# Side-chain replacements in a minibinder against a Branchiostoma CARD domain-containing protein

Target sequence: MSNQRTQNRVRSTTAPGGIPWDKEFLRKYRVELRDGMTPITLKLVLDKLMAFKVLTDEEEDLILNDGKTRKDKIRNLLDILPSKGQGAIARFKTALAQVDEPSSQLVKNLDAMEAETSLR

Starting binder sequence: SEFDEDFEELAKLFEKNEDSPSAGQLAIQINNSLNELILIAESGSKELLEQFKKESAEDFEYYQRKYRGNPDLMKIVEILKKILEREIKKLE

The two are predicted to dock like this:
């Protein structure tokens, strides 16, 4: 039984408004994401990703305990997400948009920045 | 003072660019960086300060490349860099 033949149709899923994020987006805006998340924001996002079953307890521990600084911990999160698949990245955008007003504004800013880089 | 002049100029640039998502992101960046520096100062950790200095320099190089084609955003980047470097120097 193969569930590979439907996965390529899911890029425009239930992600919050704006553009769908993918691993190229995370690579492109890696610095902005690292700078834009506070320690409290990170904890709230991880809680939601755990609730969405995007992350295991072991992965959460790795993110929080393998880095010394806020930026290291966020880097660890951003390094894990692409390996979890497109659905995980969509859940990350949803979580970031929901946890507090500064993070909702960060998501809006990044979506608008990406829209501006479209040459039209 | 020179601090007041930098912040006055920055405030005018942010007001002029209030609809710019890039300016908004830079405002988030500096606020988070200054708050993190306060935490590092409270910790007394020279190791964390040195790591913060290195990461900040790399980030500003990124922003300088990204925004060199936009005079207002580039000026914001340079003022933010100046402010953060001045605050770091106080902890040395």
């Amino acid at each position: 039984m193969s569930n590979q033949r439907t996965q390529n149709r899911v890029r425009s899923t239930t992600a919050p408004g704006g553009i769908p994020w993918d691993k190229e987006f995370l690579r492109k805006y890696r610095v902005e994401l690292r700078d834009g998340m506070t320690p409290i924001t990170l904890k709230l996002v991880l809680d939601k990703l755990m609730a969405f079953k995007v992350l295991t307890d072991e992965e959460e521990d790795l993110i929080l305990n393998d880095g010394k600084t806020r930026k290291d911990k966020i880097r660890n999160l951003l390094d894990i997400l692409p390996s979890k698949g497109q659905g995980a990245i969509a859940r990350f955008k949803t979580a970031l948009a929901q946890v507090d007003e500064p993070s909702s504004q960060l998501v809006k800013n990044l979506d608008a920045m990406e829209a501006e880089t479209s040459l039209r | 003072s020179e601090f007041d002049e930098d912040f006055e100029e920055l405030a005018k640039l942010f007001e002029k660019n209030e609809d710019s998502p890039s300016a908004g992101q830079l405002a988030i960046q500096i606020n988070n960086s200054l708050n993190e520096l306060i935490l590092i100062a409270e910790s007394g950790s020279k190791e964390l300060l040195e790591q913060f200095k290195k990461e900040s320099a790399e980030d500003f190089e990124y922003y300088q490349r990204k925004y060199r084609g936009n005079p207002d955003l580039m000026k914001i980047v340079e003022i933010l860099k100046k402010i953060l470097e001045r605050e770091i120097k106080k902890l040395e």

All structures here are computed, and every verdict on binding comes from a prediction of the interface rather than a measurement.

## Round 1: N32E/Y63G

Binder N32, in helix 2, hydrogen-bonds to the backbone of target D35 and G36. Binder Y63, in helix 3, rests on target V31 and hydrogen-bonds to D35. With N32E/Y63G, predicted binding falls sharply, so the starting design remains the baseline.

The new glutamate forms a salt bridge with target R70 but gives up the backbone bonds, while glycine holds no steady contact. One charge pair probably cannot repay the loss of both anchors around target D35.

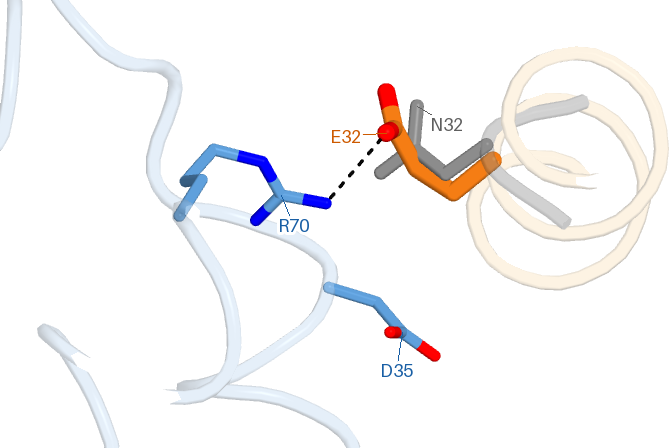
N32E beside target D35 and R70, with the old binder laid onto the new pose, the old side chain gray, the new one orange and target residues blue. These views use one predicted model apiece and draw its polar contacts as dashes; the text goes by what most predictions agree on, which may be fewer bonds.

## Round 2: E36S/K66E

Both original binder residues form salt bridges, E36 in helix 2 with target R70 and K66 in helix 3 with target E32. The E36S/K66E binder is predicted to underperform the baseline by a wide margin.

Serine hardly reaches target R70, and the reversed charge at position 66 finds no lasting partner. Losing both charge pairs is the likely cause.

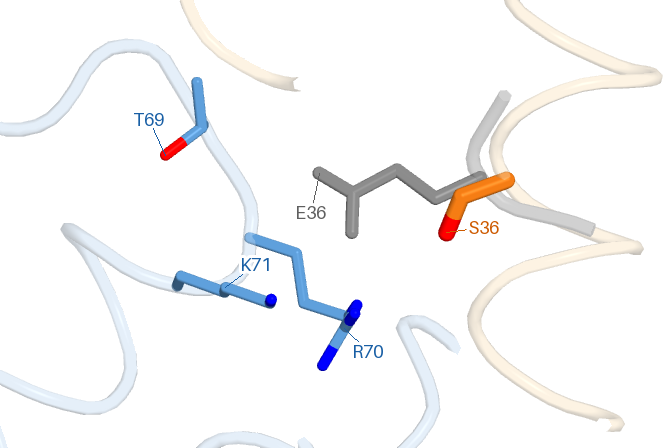
E36S with target T69, R70 and K71.

## Round 3: Q25I/I28M

In binder helix 2, Q25 lies against target E32, and I28 against target G36 and L106. Predicted affinity for Q25I/I28M goes up, and this variant becomes the baseline.

Isoleucine at 25 keeps the contact with target E32 and adds N109 and L110. Methionine at 28 retains target L106 and trades G36 for Q105. Better nonpolar coverage of this leucine-bearing helix plausibly explains the gain, although neither replacement is tested alone.

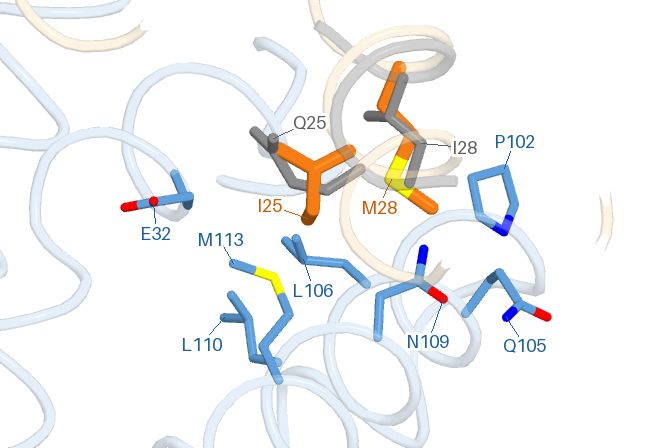
Q25I/I28M with target E32, Q105, L106, N109 and L110.

## Round 4: P21L/E47Q

Binder P21, in helix 2, nestles against target N109, A112, M113 and E116, while binder E47, in helix 3, pairs with target K68. If P21L/E47Q is applied, binding is expected to drop steeply, and the baseline stands.

Leucine keeps the proline's contacts except target E116. Glutamine still touches target K68 but cannot form a salt bridge. The missing charge may contribute, as may the loss of proline's rigid ring.

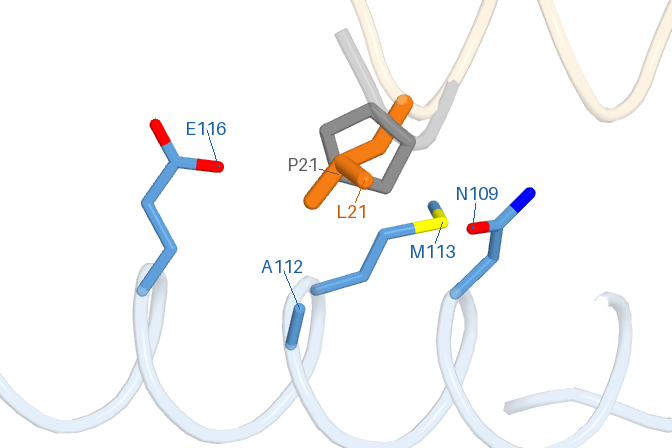
P21L with target N109, A112, M113 and E116.

## Round 5: E55K/Y63N

Binder E55, in helix 3, hydrogen-bonds to target T69 and touches K71, close to the like-charged D72. Binder Y63 contacts target V31 and D35. The E55K/Y63N binder falls far behind the baseline in the prediction.

Neither new side chain engages the target steadily, and binder Q51 lets go of target T69 and D72. Lysine might suit the acidic D72, but target K71 probably repels it. Asparagine appears too short to stand in for tyrosine.

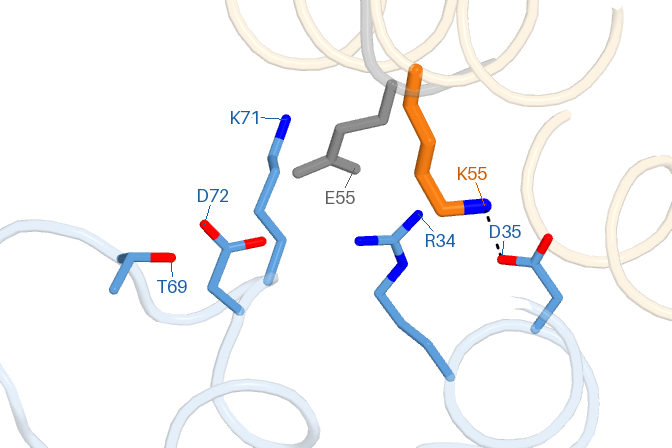
E55K with target T69, K71 and D72.

## Round 6: E36R/E47D

Binder E36 and E47 form salt bridges with target R70 and K68, respectively. Predicted affinity for E36R/E47D is much lower, and the pair is discarded.

Arginine brings positive charge next to target R70 and K71. Aspartate preserves the charge at 47 but, one carbon shorter, loses its hold on target K68. The result suggests repulsion at one site and insufficient reach at the other.

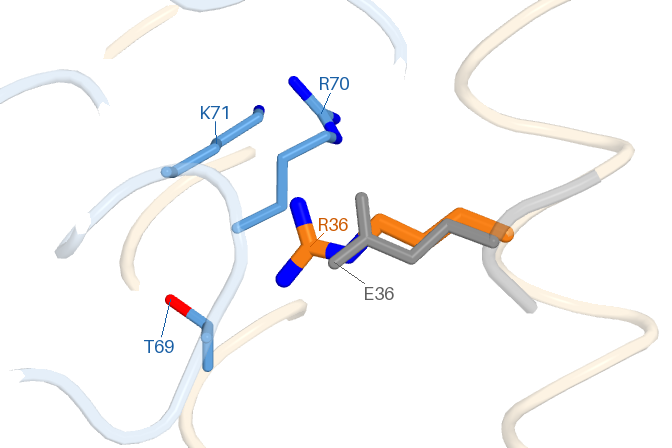
E36R with target T69, R70 and K71.

## Round 7: E36K/L48Y

Binder E36 pairs with target R70, and binder L48, in helix 3, leans on target K68. With E36K/L48Y applied, modelled binding weakens greatly, leaving the baseline unchanged.

Lysine sits near the like-charged target R70, and tyrosine makes no stable contact despite its size. As with arginine, a positive side chain at 36 seems poorly matched to this basic patch.

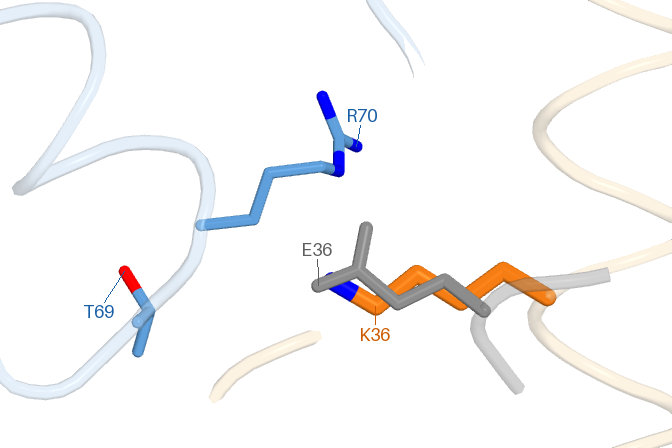
E36K with target T69 and R70.

## Round 8: S22L/Y63W

Binder S22, in helix 2, only grazes target M113, whereas binder Y63 packs against target V31 and hydrogen-bonds to D35. The S22L/Y63W binder is predicted to trail the baseline badly.

Leucine now rests on target M113. Tryptophan covers target V31 and E32 but loses D35. Together with the glycine and asparagine variants, this suggests that position 63 needs both a ring and a well-placed hydroxyl.

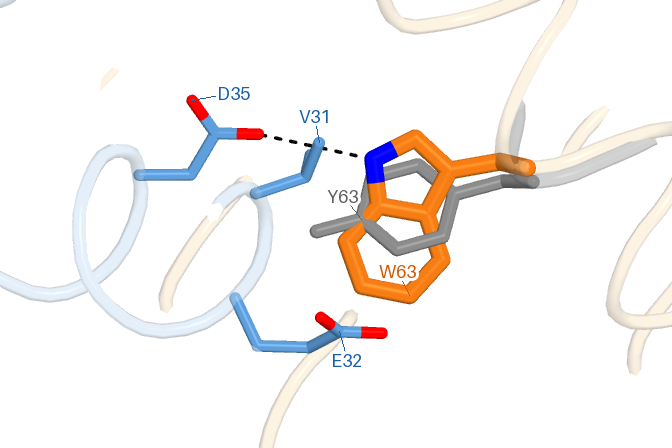
Y63W with target V31, E32 and D35.

## Round 9: Y62F/Y67I

In binder helix 3, Y62 lies on target V31 and E32 and hydrogen-bonds to the latter, while Y67 brushes target M113. Predicted affinity for Y62F/Y67I drops substantially, so both tyrosines stay.

Phenylalanine preserves the packing but lacks the hydroxyl for the bond to target E32. Isoleucine has no steady contact. The missing hydrogen bond is a plausible cause, though an effect of Y67I cannot be excluded.

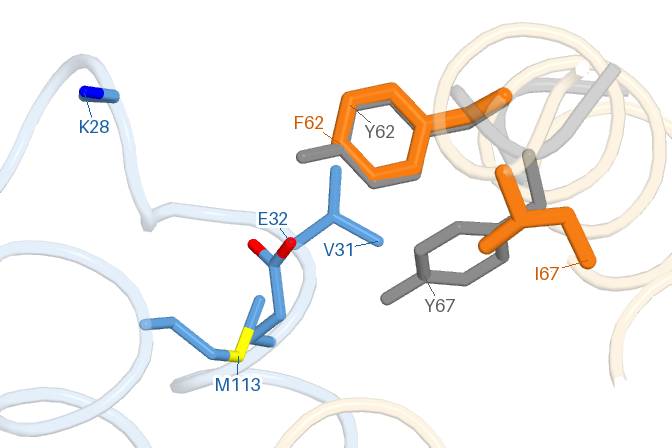
Y62F/Y67I with target K28, V31, E32 and M113.

## Round 10: P21W/G24L

Binder P21 contacts target N109, A112, M113 and E116, and nearby binder G24 scarcely meets target N109. If P21W/G24L is introduced, binding is predicted to go down sharply, and the baseline is kept.

Tryptophan loses target E116, and leucine touches N109 hardly more than glycine does. Binder M28 also slips off target Q105. The added bulk may disturb how helix 2 sits, though the contacts explain little of so large a drop.

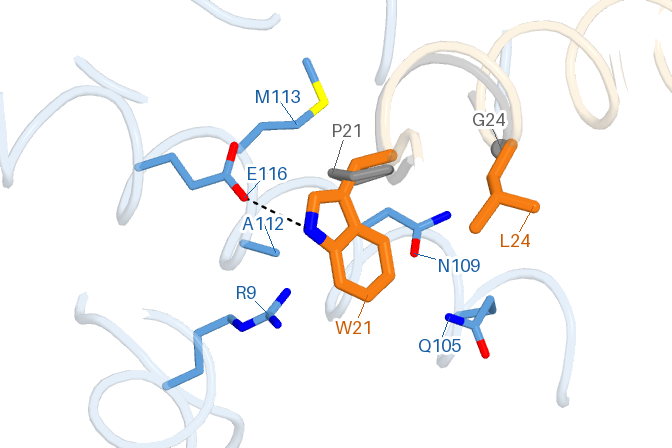
P21W/G24L with target Q105, N109, A112, M113 and E116.

## Round 11: E36M/E55Q

Binder E36 bridges to target R70, while binder E55 contacts target T69 and K71 near D72. The E36M/E55Q binder is computed to bind far less well than the baseline.

Methionine lies against target P39 and R70. Glutamine keeps the hydrogen bond to target T69 and the contact with K71. Since packing largely survives, removing negative charge beside target R70 and K71 is the likelier explanation.

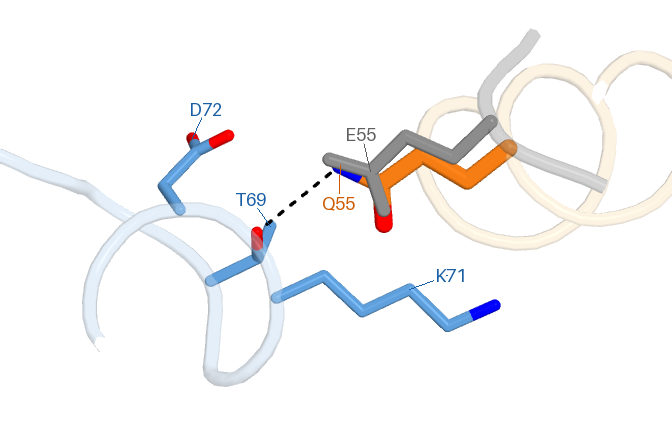
E55Q with target T69, K71 and D72.

## Round 12: D59S/K66L

Binder D59, in helix 3, touches target V31 and forms salt bridges with R34 and K71, but sits near the acidic D35. Binder K66 pairs with target E32. Predicted affinity for D59S/K66L stays about the same, and the variant is not adopted.

Serine hydrogen-bonds to target R34 and D35, while leucine barely reaches target E32. Either the lost salt bridges matter little, or relief of the repulsion with target D35 offsets them.

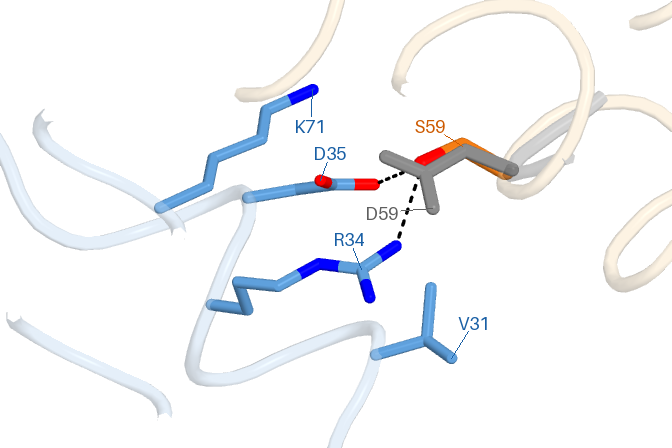
D59S with target V31, R34, D35 and K71.

## Round 13: S22V/E36A

Binder S22 lightly touches target M113, and binder E36 pairs with target R70. With S22V/E36A, binding is expected to decline steeply, so the baseline holds.

Valine settles on target M113, and binder Y67 gains contacts with target E32 and M113, but alanine loses R70. These gains apparently cannot replace the charge pair at 36.

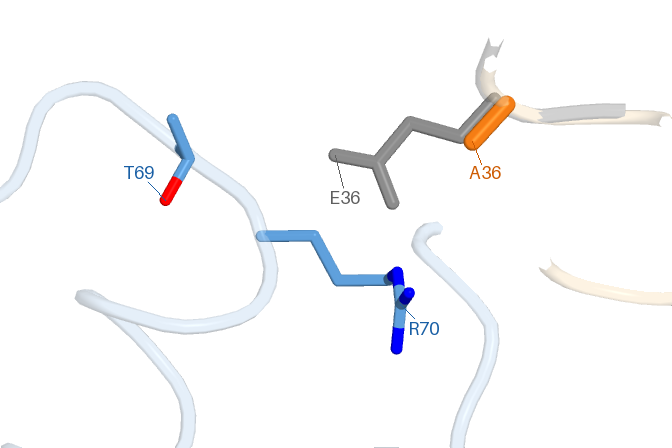
E36A with target T69 and R70.

## Round 14: I25D/E47S

Binder I25 packs against target E32, N109 and L110, and binder E47 bridges to target K68. The I25D/E47S binder underperforms the baseline in the prediction, though less severely than the earlier setbacks.

Aspartate loses target N109 and L110 and places negative charge beside E32. Serine only skims target K68. Both changes could contribute, and the first supports a nonpolar preference at 25.

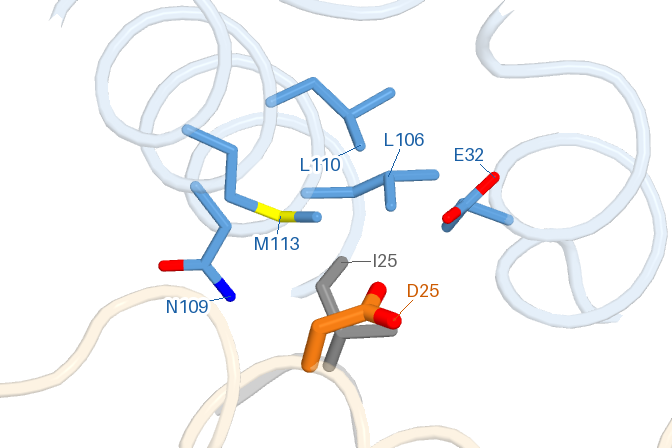
I25D with target E32, L106, N109, L110 and M113.

## Round 15: Q29N/E55D

Binder Q29, in helix 2, touches target D35, while binder E55 contacts target T69 and K71. Predicted affinity for Q29N/E55D is essentially unchanged, and the baseline is retained.

Asparagine adds a hydrogen bond to target D35. Aspartate gives up target T69, keeps K71 and forms a salt bridge with R75. Position 55 seems to tolerate a shorter side chain that remains acidic.

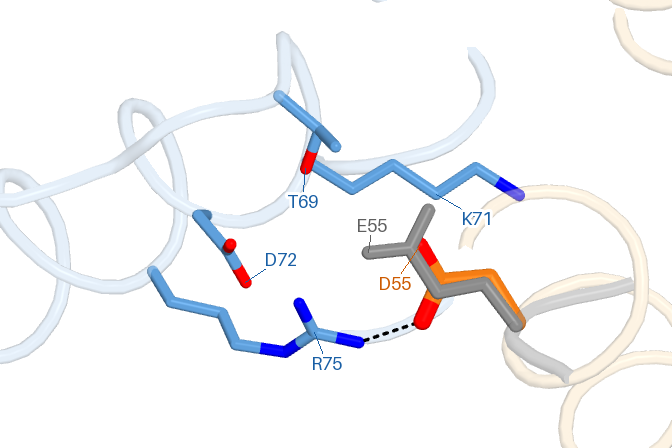
E55D with target T69, K71, D72 and R75.

## Round 16: N32D/E36S

Binder N32 hydrogen-bonds to the backbone of target D35 and G36, and one helical turn away binder E36 pairs with target R70. If N32D/E36S is applied, predicted binding goes down markedly, and the pair is rejected.

Aspartate takes over the salt bridge to target R70, while serine disengages. The backbone bonds disappear, as they do with N32E, probably because a carboxylate cannot donate hydrogen bonds as an amide does. Relocating the charge appears a poor trade.

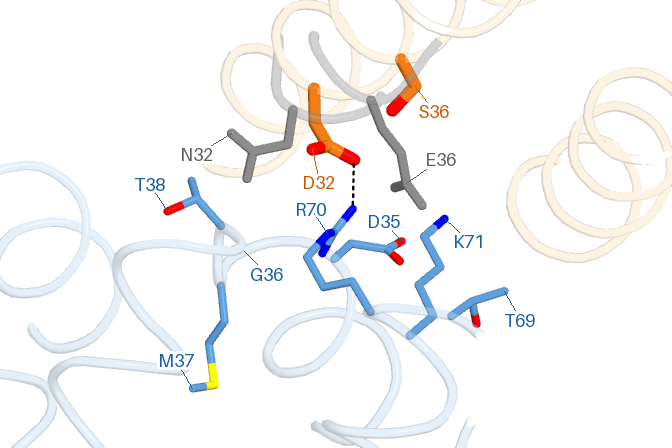
N32D/E36S with target D35, G36 and R70.

## Round 17: M28F/E55D

Binder M28 rests on target Q105 and L106, and binder E55 contacts target T69 and K71. The M28F/E55D binder is predicted to roughly match the baseline, which stays in place.

Phenylalanine extends its contacts to target G36 and P102, and aspartate again trades target T69 for R75. The site evidently has room for a ring, but broader contact brings no clear net benefit in this pairing.

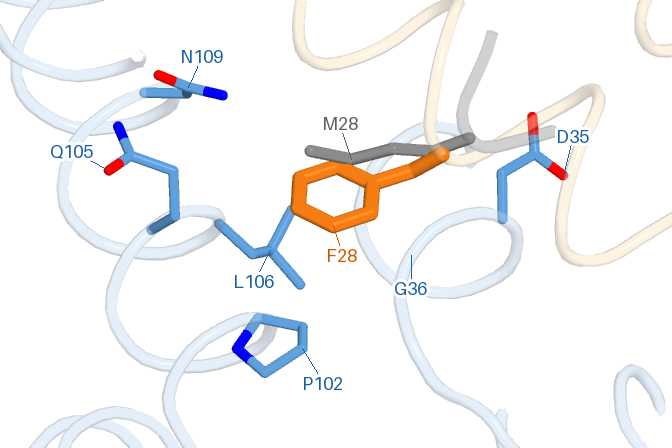
M28F with target G36, P102, Q105 and L106.

## Round 18: E36D/D59S

Binder E36 packs against target R70 and forms a salt bridge with it. Binder D59 pairs with target R34 and K71 while lying near D35. Predicted affinity for E36D/D59S rises, and this variant becomes the baseline.

Aspartate at 36 keeps the salt bridge despite losing the packing, which suggests that charge matters most there. Serine at 59 turns a like-charge encounter with target D35 into a hydrogen bond. That relief may drive the gain, but D59S gives no net improvement alongside K66L, so the credit cannot be assigned to it alone.

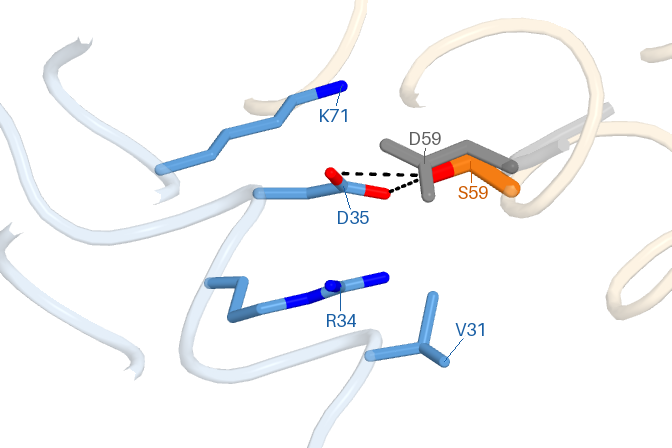
D59S with target V31, R34, D35 and K71.

## The resulting design

The best design carries Q25I/I28M/E36D/D59S. It is predicted to bind far better than the starting binder, and its interface is modelled with confidence.

Final binder sequence: SEFDEDFEELAKLFEKNEDSPSAGILAMQINNSLNDLILIAESGSKELLEQFKKESAESFEYYQRKYRGNPDLMKIVEILKKILEREIKKLE

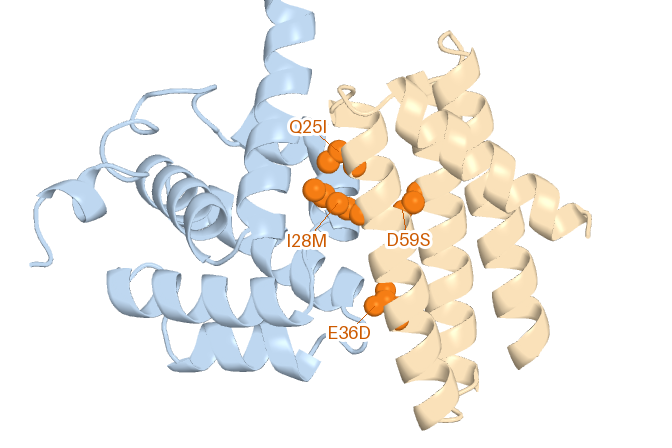
The whole final complex, with the target pale blue, the binder pale orange and the side chains that differ from the start as orange spheres.

## What this target wants from a binder

Because every round changes two residues, these preferences are inferences from pairs. On binder helix 2, the predictions favor proline at 21 against target N109, A112 and M113, isoleucine at 25 against L110, and methionine or phenylalanine at 28 against L106. Position 32 does best as asparagine, bonded to the target backbone. The most consistent signal is an acid at 36 facing target R70: every neutral or positive replacement there accompanies a large predicted loss.

On binder helix 3, the predictions favor glutamate at 47 to reach target K68, either acid at 55 beside target K71, and a small, neutral hydrogen-bonding residue such as serine at 59. Tyrosines at 62 and 63 cover target V31 while bonding to E32 and D35. Lysine at 66 complements target E32, although it appears less critical.

The predictions disfavor positive charge at binder positions 36 and 55, acids at 25 and 32, extra bulk around 21 and 24, and any exchange that sacrifices the hydroxyl of binder Y62 or Y63.